A glycine lies in a surface helix of the arsenate reductase ArsI2 from Synechocystis sp., and because it has no side chain, a binder can rest directly against the backbone there. Our binder is a nanobody modelled against this helix. Every structure and effect described here comes from comparing computed predictions, and none is measured.

Target sequence: MIVIYHNPDCGTSRNVLQLIEAAGYLPQVIEYVKEGWTKPQLLGLFAAADLTPRSALRTTKSPAAELNLLEETVTDAQILDAMVEYPILVNRPIVCTPKGVRLCRPSEVVLDLLDHWPSGPFAKEDGELIIDERGNRVYT

Starting nanobody: QLQLVESGGGLVQAGGSLRLSCTASGSNGPMGWFRQGPGKEREFVAVIGWSGRITYYVDSVKGRFTISRDNAKNTLYLQMNSLKSEDTAVYYCAAWSYSVSSFYYWGKGTRVTVSS

This is the structural model for those sequences.
């Protein structure tokens, strides 16, 4: 089973979802901004993904700066509390597969979580090629 | 199918120490400790990732409790030092399920009573 914590307003999140689907998977899509988080859920995801609340914090296009969460003195506990109150503060997308849990930024990180990749070419919405016509990963 | 068995609970004086253990055959993901005090809801205590590199503690136990694991023995530990009466609770071991992306597997708990 593949789970993606998805924000449809985010290009990186859309690219990852589209790549998972192009590889032939049917993921469970969770729109976390609408559904919200619980602390145990985030702590498990972060522990599985080798993240801390600070390394998982969405610093741009979120209320992180307004909430003073970027200050060095702010603790992981304070960031975690804020993430529960403001779900958009968690960076995206987080993807769970049988191979592990990763924050897929950049989008092509998701390839490390999949048993097979798209067989033909796959490009990001902006045209950047991730998989070539032979099904090989493109390194730039 | 994953079975979690806690041990090491008991009666201890305030300021004392206890070490809880949890055997968890077949777990390969995050594990954690939760507790439920008398008349209270179950609350998070600590979590540890598979490699042991990521740990997190609720603020009330930071500096006093240490979570660790021995993957070769399939055992999770909680070292509890400087115990206080508010630490009195049933302590539960929990294991992550990648299938449902949550702490899905739970032990039956082990009781810790801290007397003054």
């Amino acid at each position: 089973m593949i789970v993606i914590y998805h924000n449809p307003d985010c290009g990186t999140s859309r690219n990852v979802l589209q790549l998972i689907e192009a590889a032939g998977y049917l993921p469970q899509v969770i729109e976390y901004v609408k559904e919200g988080w619980t602390k145990p859920q985030l702590l498990g995801l972060f522990a599985a993904a080798d993240l801390t609340p600070r390394s998982a914090l969405r610093t741009t296009k979120s209320p992180a700066a307004e909430l003073n969460l970027l200050e060095e003195t702010v603790t992981d506990a304070q960031i975690l509390d804020a993430m529960v109150e403001y779900p958009i503060l968690v960076n995206r997308p987080i993807v769970c597969t049988p191979k592990g849990v990763r924050l897929c930024r950049p989008s092509e990180v998701v390839l490390d979580l999949l048993d097979h990749w798209p067989s033909g070419p796959f490009a990001k919405e902006d045209g950047e090629l991730i998989i070539d016509e032979r099904g090989n990963r493109v390194y730039t | 199918q994953l079975q979690l068995v806690e041990s090491g609970g008991g009666l201890v004086q305030a300021g004392g120490s206890l070490r809880l253990s949890c055997t968890a055959s077949g777990s390969n993901g995050p594990m954690g400790w939760f507790r439920q005090g008398p008349g209270k809801e179950r609350e998070f205590v600590a979590v540890i990732g598979w490699s042991g590199r990521i740990t997190y503690y609720v603020d009330s136990v930071k500096g006093r409790f240490t979570i660790s694991r021995d993957n070769a023995k399939n055992t999770l530990y909680l070292q509890m030092n400087s115990l206080k009466s508010e630490d009195t609770a049933v302590y539960y071991c929990a294991a992550w399920s990648y299938s449902v992306s949550s702490f899905y597997y739970w032990g039956k708990g082990t009781r810790v009573t801290v007397s003054s």

Numbering runs sequentially along each chain, with no antibody scheme. The glycine is target G44. Each round alters the working design, the best nanobody so far.

Round 1 changes N to R at position 28, where the asparagine has no steady contact with the target. The R28 variant is predicted to bring no gain and no loss, so N28 stays. The arginine finds no partner either, probably because the position lies outside the interface.

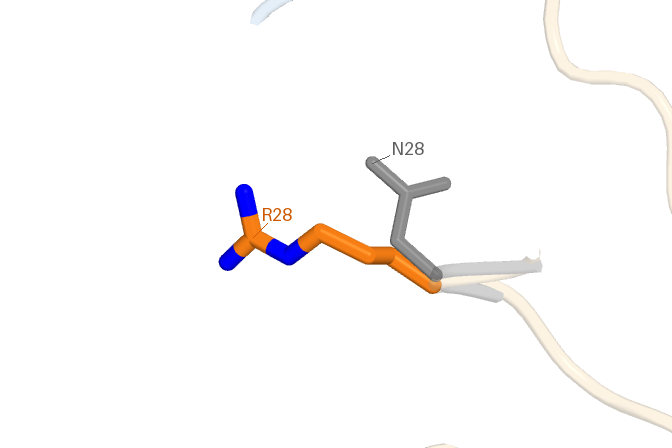
N to R at position 28, with the old side chain gray and the new one orange; target residues, blue in these close-ups, are too distant to appear. Only one of the repeated predictions is pictured each time, with dashes for its possible hydrogen bonds; a bond that most other predictions lack is treated as absent in the text.

Round 2 changes F to T at position 103, whose ring lies against target G44. The predicted effect on binding is detrimental, and F103 remains. Threonine loses that contact, and new hydrogen bonds from binder Y56 and W96 to the target backbone do not compensate. The shorter side chain probably cannot reach the helix.

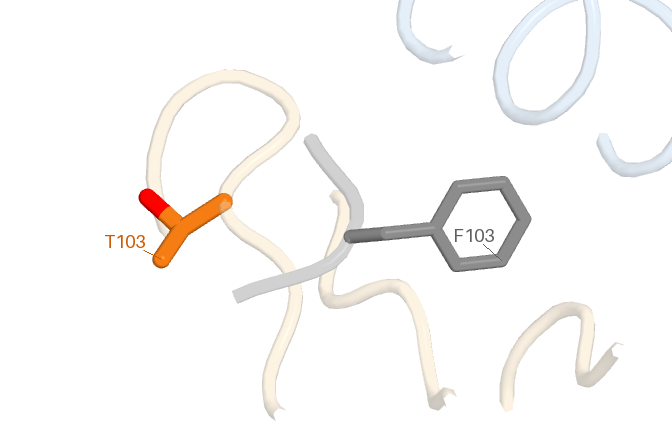
F to T at position 103, with the old binder overlaid on the new pose and no target residue near enough to draw.

Round 3 changes I to R at position 54, which rests on target A47 and D50. Our model estimates that this diminishes binding, so I54 is retained. The arginine forms a salt bridge with target D50, hydrogen-bonds to its backbone and touches T52, but leaves A47. Exposed polar groups must give up water to pair, so these additions may be worth less than the lost nonpolar contact.

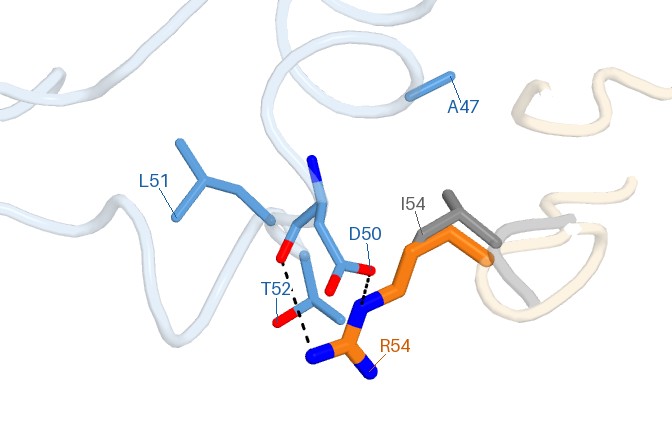
I to R at position 54, beside target A47, D50, L51 and T52.

Round 4 changes W to M at position 96, where the tryptophan covers target G44 and L45. Predicted affinity is compromised, and the change is dropped. Methionine touches the same residues, so the partners alone do not explain the loss. A broad, rigid ring plausibly covers the flat surface at a glycine better than a thin, flexible chain.

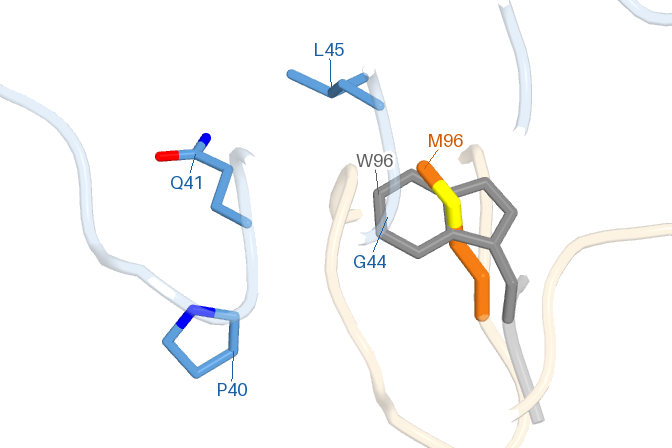
W to M at position 96, with target P40, Q41, G44 and L45.

Round 5 changes W to L at position 50, a tryptophan with no lasting target contact. Once this is done, the binder is expected to grip about as tightly as the working design, which keeps W50. Leucine also stays clear of the target, and added contacts from binder R53 and Y56 appear to count for little.

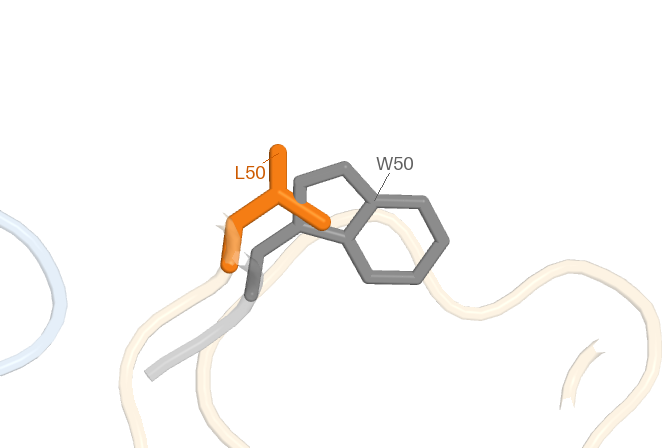
W to L at position 50, with no target residue within drawing range.

Round 6 changes V to Y at position 100, where the valine has no regular partner on the target. The Y100 variant comes out level in predicted binding and is not adopted. Even this much larger side chain makes no steady contact, suggesting that it points away from the target.

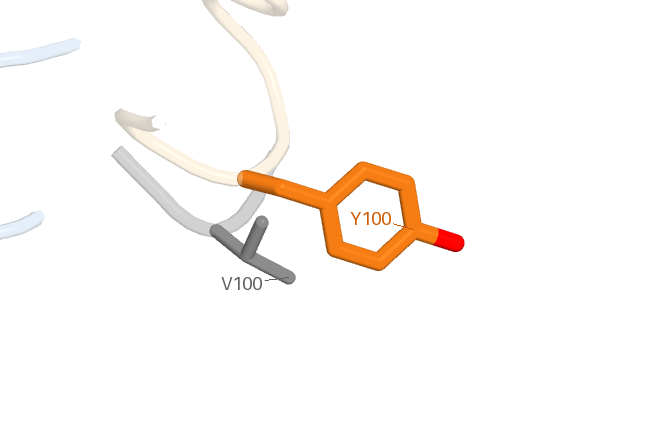
V to Y at position 100, with no target residue close enough to show.

Round 7 changes the same unengaged valine, this time V to T at position 100. The computed effect on binding is probably detrimental, so valine stays. Threonine makes no steady contact, while binder Y56 gains hydrogen bonds to the backbone of target D76 and A77. These contacts do not account for a loss.

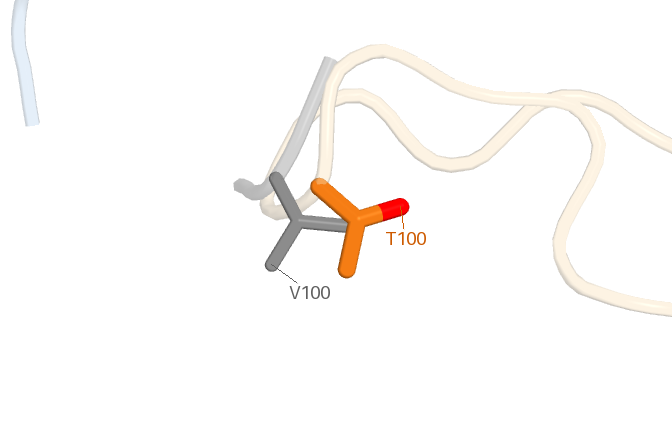
V to T at position 100, too far from the target for any of its residues to appear.

Round 8 changes S to T at position 101, where the serine only grazes target V3, Y5 and C96. Our model estimates no change in binding, and S101 is kept. Threonine hydrogen-bonds to target Y5 and leans on C96. A new hydrogen bond often just replaces one to water, which may be why it earns nothing here.

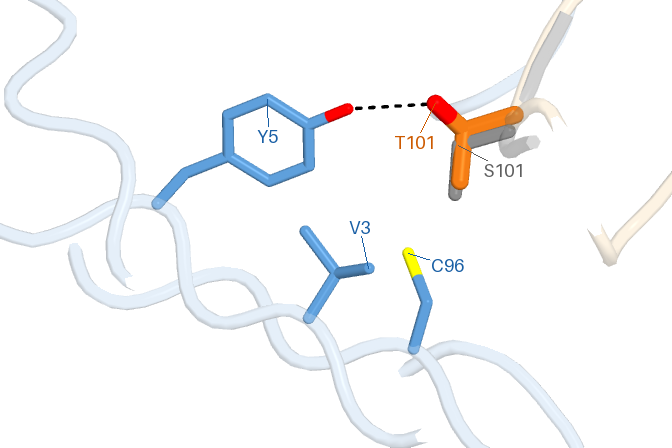
S to T at position 101, facing target V3, Y5 and C96.

Round 9 combines P to N at position 30, R to H at 53, Y to L at 56 and F to H at 103. On the target, the proline touches A47 and A48, the arginine pairs with D50, the tyrosine meets L43 and D76, and the phenylalanine covers G44. Predicted affinity is severely compromised, and the set is discarded. The binder can no longer be placed reliably, so there are no new contacts to interpret. Disturbing several supports at once is the likely cause, though no single change can be blamed.

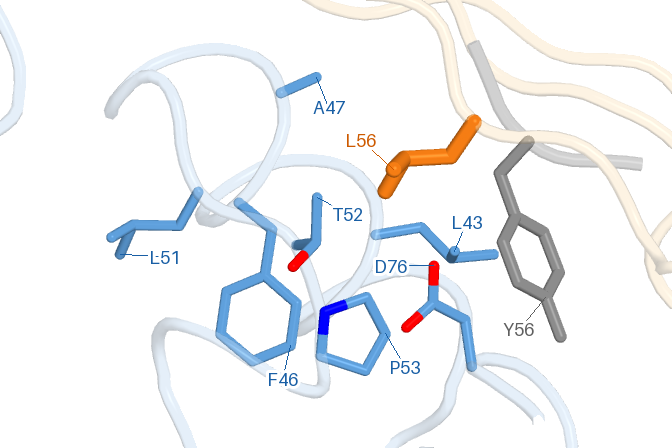
Y to L at position 56, among target L43, F46, A47, L51, T52, P53 and D76.

Round 10 combines M to L at position 31, Y to L at 98, S to L at 99 and V to S at 100. Binder Y98 rests on target V101, binder S99 brushes target M1, and the other two have no steady contact. With these changes, the binder is expected to grip more tightly, and it becomes the working design.

Binder L98 now lies against target C96 and T97, binder L99 settles on target M1, and binder S101 hydrogen-bonds to target Y5. Positions 31 and 100 remain unengaged. The leucines at 98 and 99 may suit this largely nonpolar patch beside the helix, but the credit belongs to the whole set.

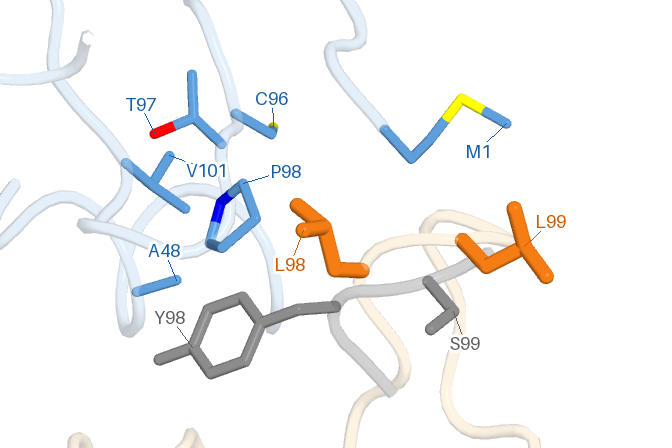
Y to L at position 98 and S to L at 99, with target M1, A48, C96, T97, P98 and V101.

Round 11 changes W to N at position 96, replacing the ring over target G44 and L45. The N96 variant is predicted to bind far worse and is dropped. No dependable pose emerges. Taken with the milder loss for methionine, this suggests that the position needs a large nonpolar surface, which methionine partly supplies and asparagine lacks.

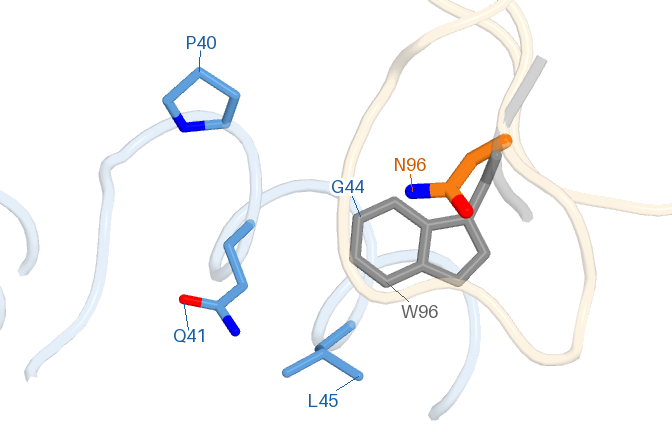
W to N at position 96, with target P40, Q41, G44 and L45.

Round 12 changes S to P at position 97, where the serine holds no steady target contact. The predicted effect on binding is favorable, and P97 joins the working design. Proline has no target partner either, but its neighbours shift. Binder W96 gives up target L45 and hydrogen-bonds to the backbone of target P40. Binder L98 moves from target C96 and T97 to L45, and binder L99 picks up target C96. Proline restricts the backbone, so it may help by shaping the loop.

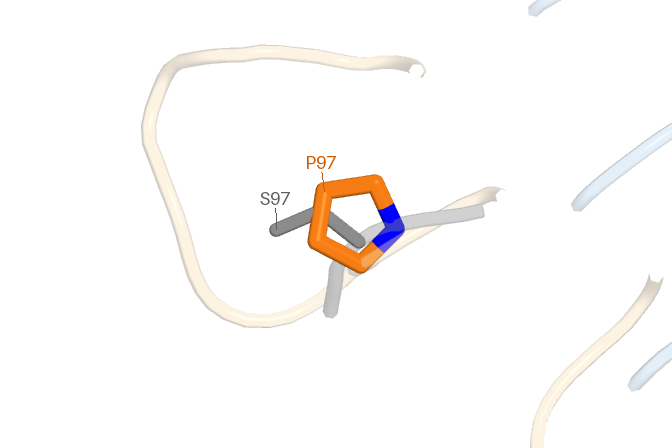
S to P at position 97, with no target residue near enough to draw.

Round 13 combines P to D at position 97, L to E at 99, S to T at 100 and Y to K at 104. Beforehand, the leucine lies along target C96, T97 and P98, the tyrosine touches target P40, and the others have no steady partner. Our model estimates that binding is essentially unchanged, so the working design stands.

Of the new residues, only E99 keeps a contact, with target M1. Binder W96 loses its hydrogen bond but gains target Q41 and L45. Gains and losses may cancel, which suggests that this loop has more than one workable arrangement.

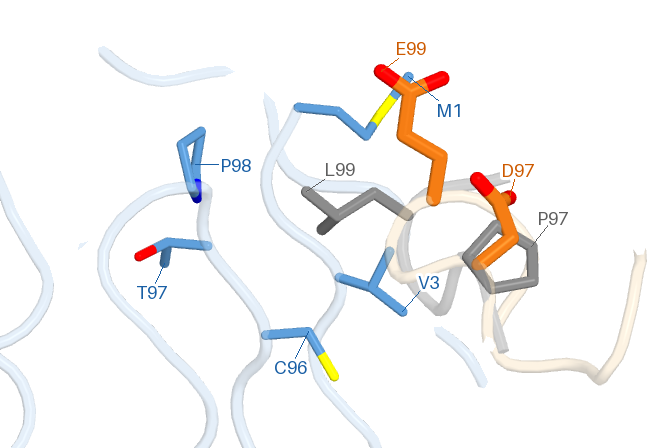
L to E at position 99 and P to D at 97, with target M1, V3, C96, T97 and P98.

Round 14 combines N to K at position 28, L to V at 98, L to P at 99 and Y to K at 104. Binder N28 is unengaged, L98 touches target L45, L99 spans target C96 to P98, and Y104 meets target P40. Affinity is predicted to be compromised, and none of the changes is kept.

Binder V98 reaches target G100 and V101, and binder P99 adds target M1 to the leucine's contacts, while neither lysine finds a partner. The salt bridge from binder R53 and the hydrogen bond from W96 both vanish. Those losses may contribute, but they cannot be traced to one change.

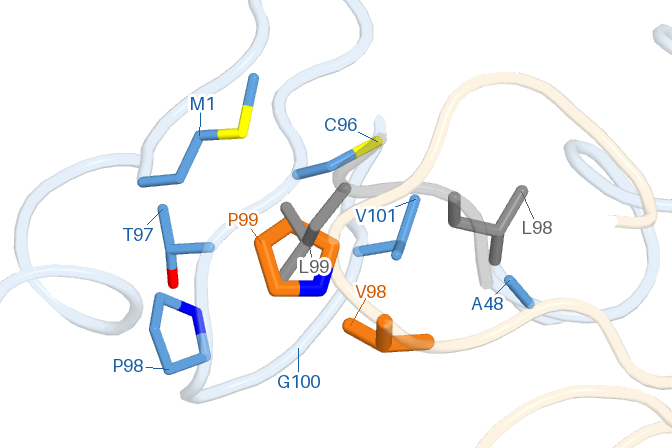
L to P at position 99 and L to V at 98, with target M1, C96, T97, P98, G100 and V101.

Round 15 combines V to D at position 47, R to N at 53, W to E at 96 and Y to L at 104. On the target, the valine touches L43 and A47, the arginine pairs with D50, the tryptophan covers G44 and bonds to the P40 backbone, and the tyrosine rests on P40. Once these are replaced, the binder is expected to grip far more loosely, so the set is rejected. Its position becomes uncertain. Putting two carboxylates against a mostly nonpolar helix face is a plausible cause, although the effects cannot be separated.

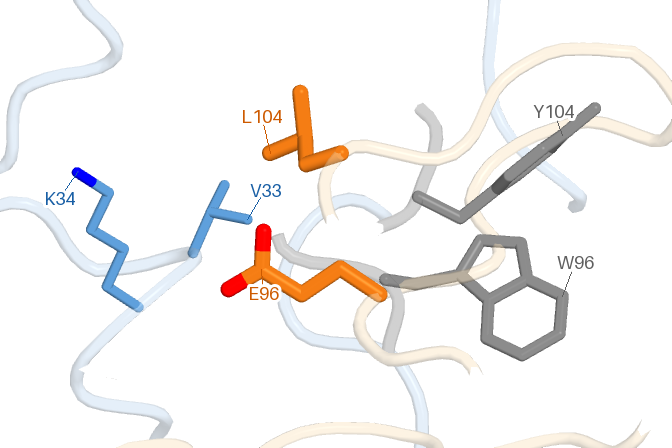
W to E at position 96 and Y to L at 104, with the old binder overlaid on the new pose and target V33 and K34 drawn.

Round 16 changes Y to I at position 104, where the ring leans on target P40. The I104 variant is a keeper, predicted to bind slightly better, and becomes the working design. Isoleucine only skims P40, so the contacts offer no clear explanation for this small gain.

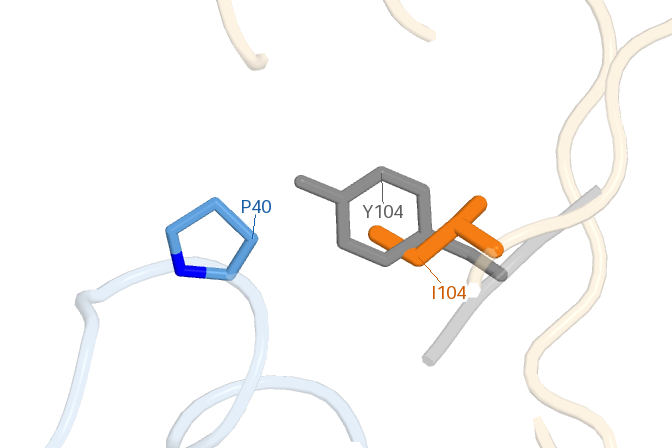
Y to I at position 104, next to target P40.

Round 17 combines V to F at position 47, G to V at 49, W to H at 96 and L to I at 98. On the target, the valine meets L43 and A47, the glycine grazes A47, the tryptophan engages P40 and G44, and the leucine now sits on V101. The computed effect on binding is strongly detrimental, and the working design is retained. The model gives no trustworthy placement. Crowding near target A47 and a smaller ring over G44 could both contribute.

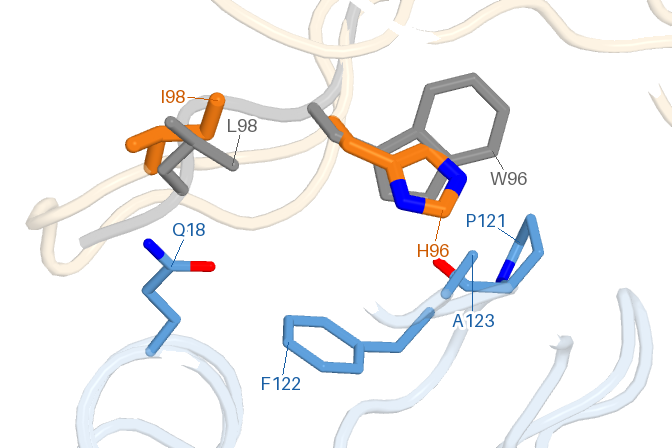
W to H at position 96 and L to I at 98, with the old binder overlaid on the new pose and target Q18, P121, F122 and A123 drawn.

Round 18 changes Y to K at position 56, whose ring now lies against target L43 and L80. Our model estimates that this greatly diminishes binding, so Y56 stays. No reliable pose remains. The two target leucines probably favor a broad aromatic face over a flexible chain ending in a charge.

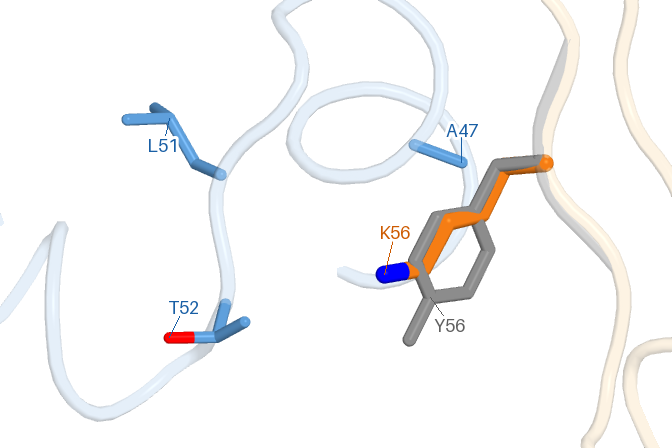
Y to K at position 56, with target A47, L51 and T52.

The best design overall is the one from round 16, predicted to bind far better than the starting nanobody and with a confidently modelled interface. It carries M to L at position 31, S to P at 97, Y to L at 98, S to L at 99, V to S at 100 and Y to I at 104.

Final nanobody: QLQLVESGGGLVQAGGSLRLSCTASGSNGPLGWFRQGPGKEREFVAVIGWSGRITYYVDSVKGRFTISRDNAKNTLYLQMNSLKSEDTAVYYCAAWPLLSSSFIYWGKGTRVTVSS

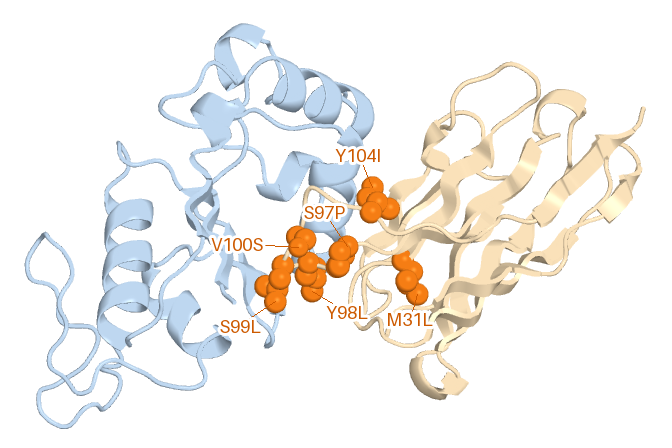
The whole final complex, with the target pale blue, the binder pale orange and the side chains that differ from the start as orange spheres.

The predictions favor a binder that covers the target helix from P40 to A48 with aromatic and nonpolar side chains. The clearest preferences are tryptophan at binder position 96, over target G44, and tyrosine at 56, against target L43 and L80. Binder P30, F34, F44, V47 and I54 complete this surface, and R53 pairs with target D50 at its edge, though of these only I54 is tested alone. Phenylalanine is preferred to threonine at 103, although its contact is not a steady feature of the final complex.

Beside the helix, the predictions favor proline at binder position 97, apparently for loop shape, with L98 on target V101, L99 on target M1 and C96 to P98, and S101 bonded to target Y5. The two leucines are supported only as part of a set. Isoleucine has a slight edge at binder position 104, while the single changes at 28, 50 and 100 offer no benefit. The models argue against shrinking binder W96, placing a positive charge at 54 or 56, or replacing several helix-facing residues at once.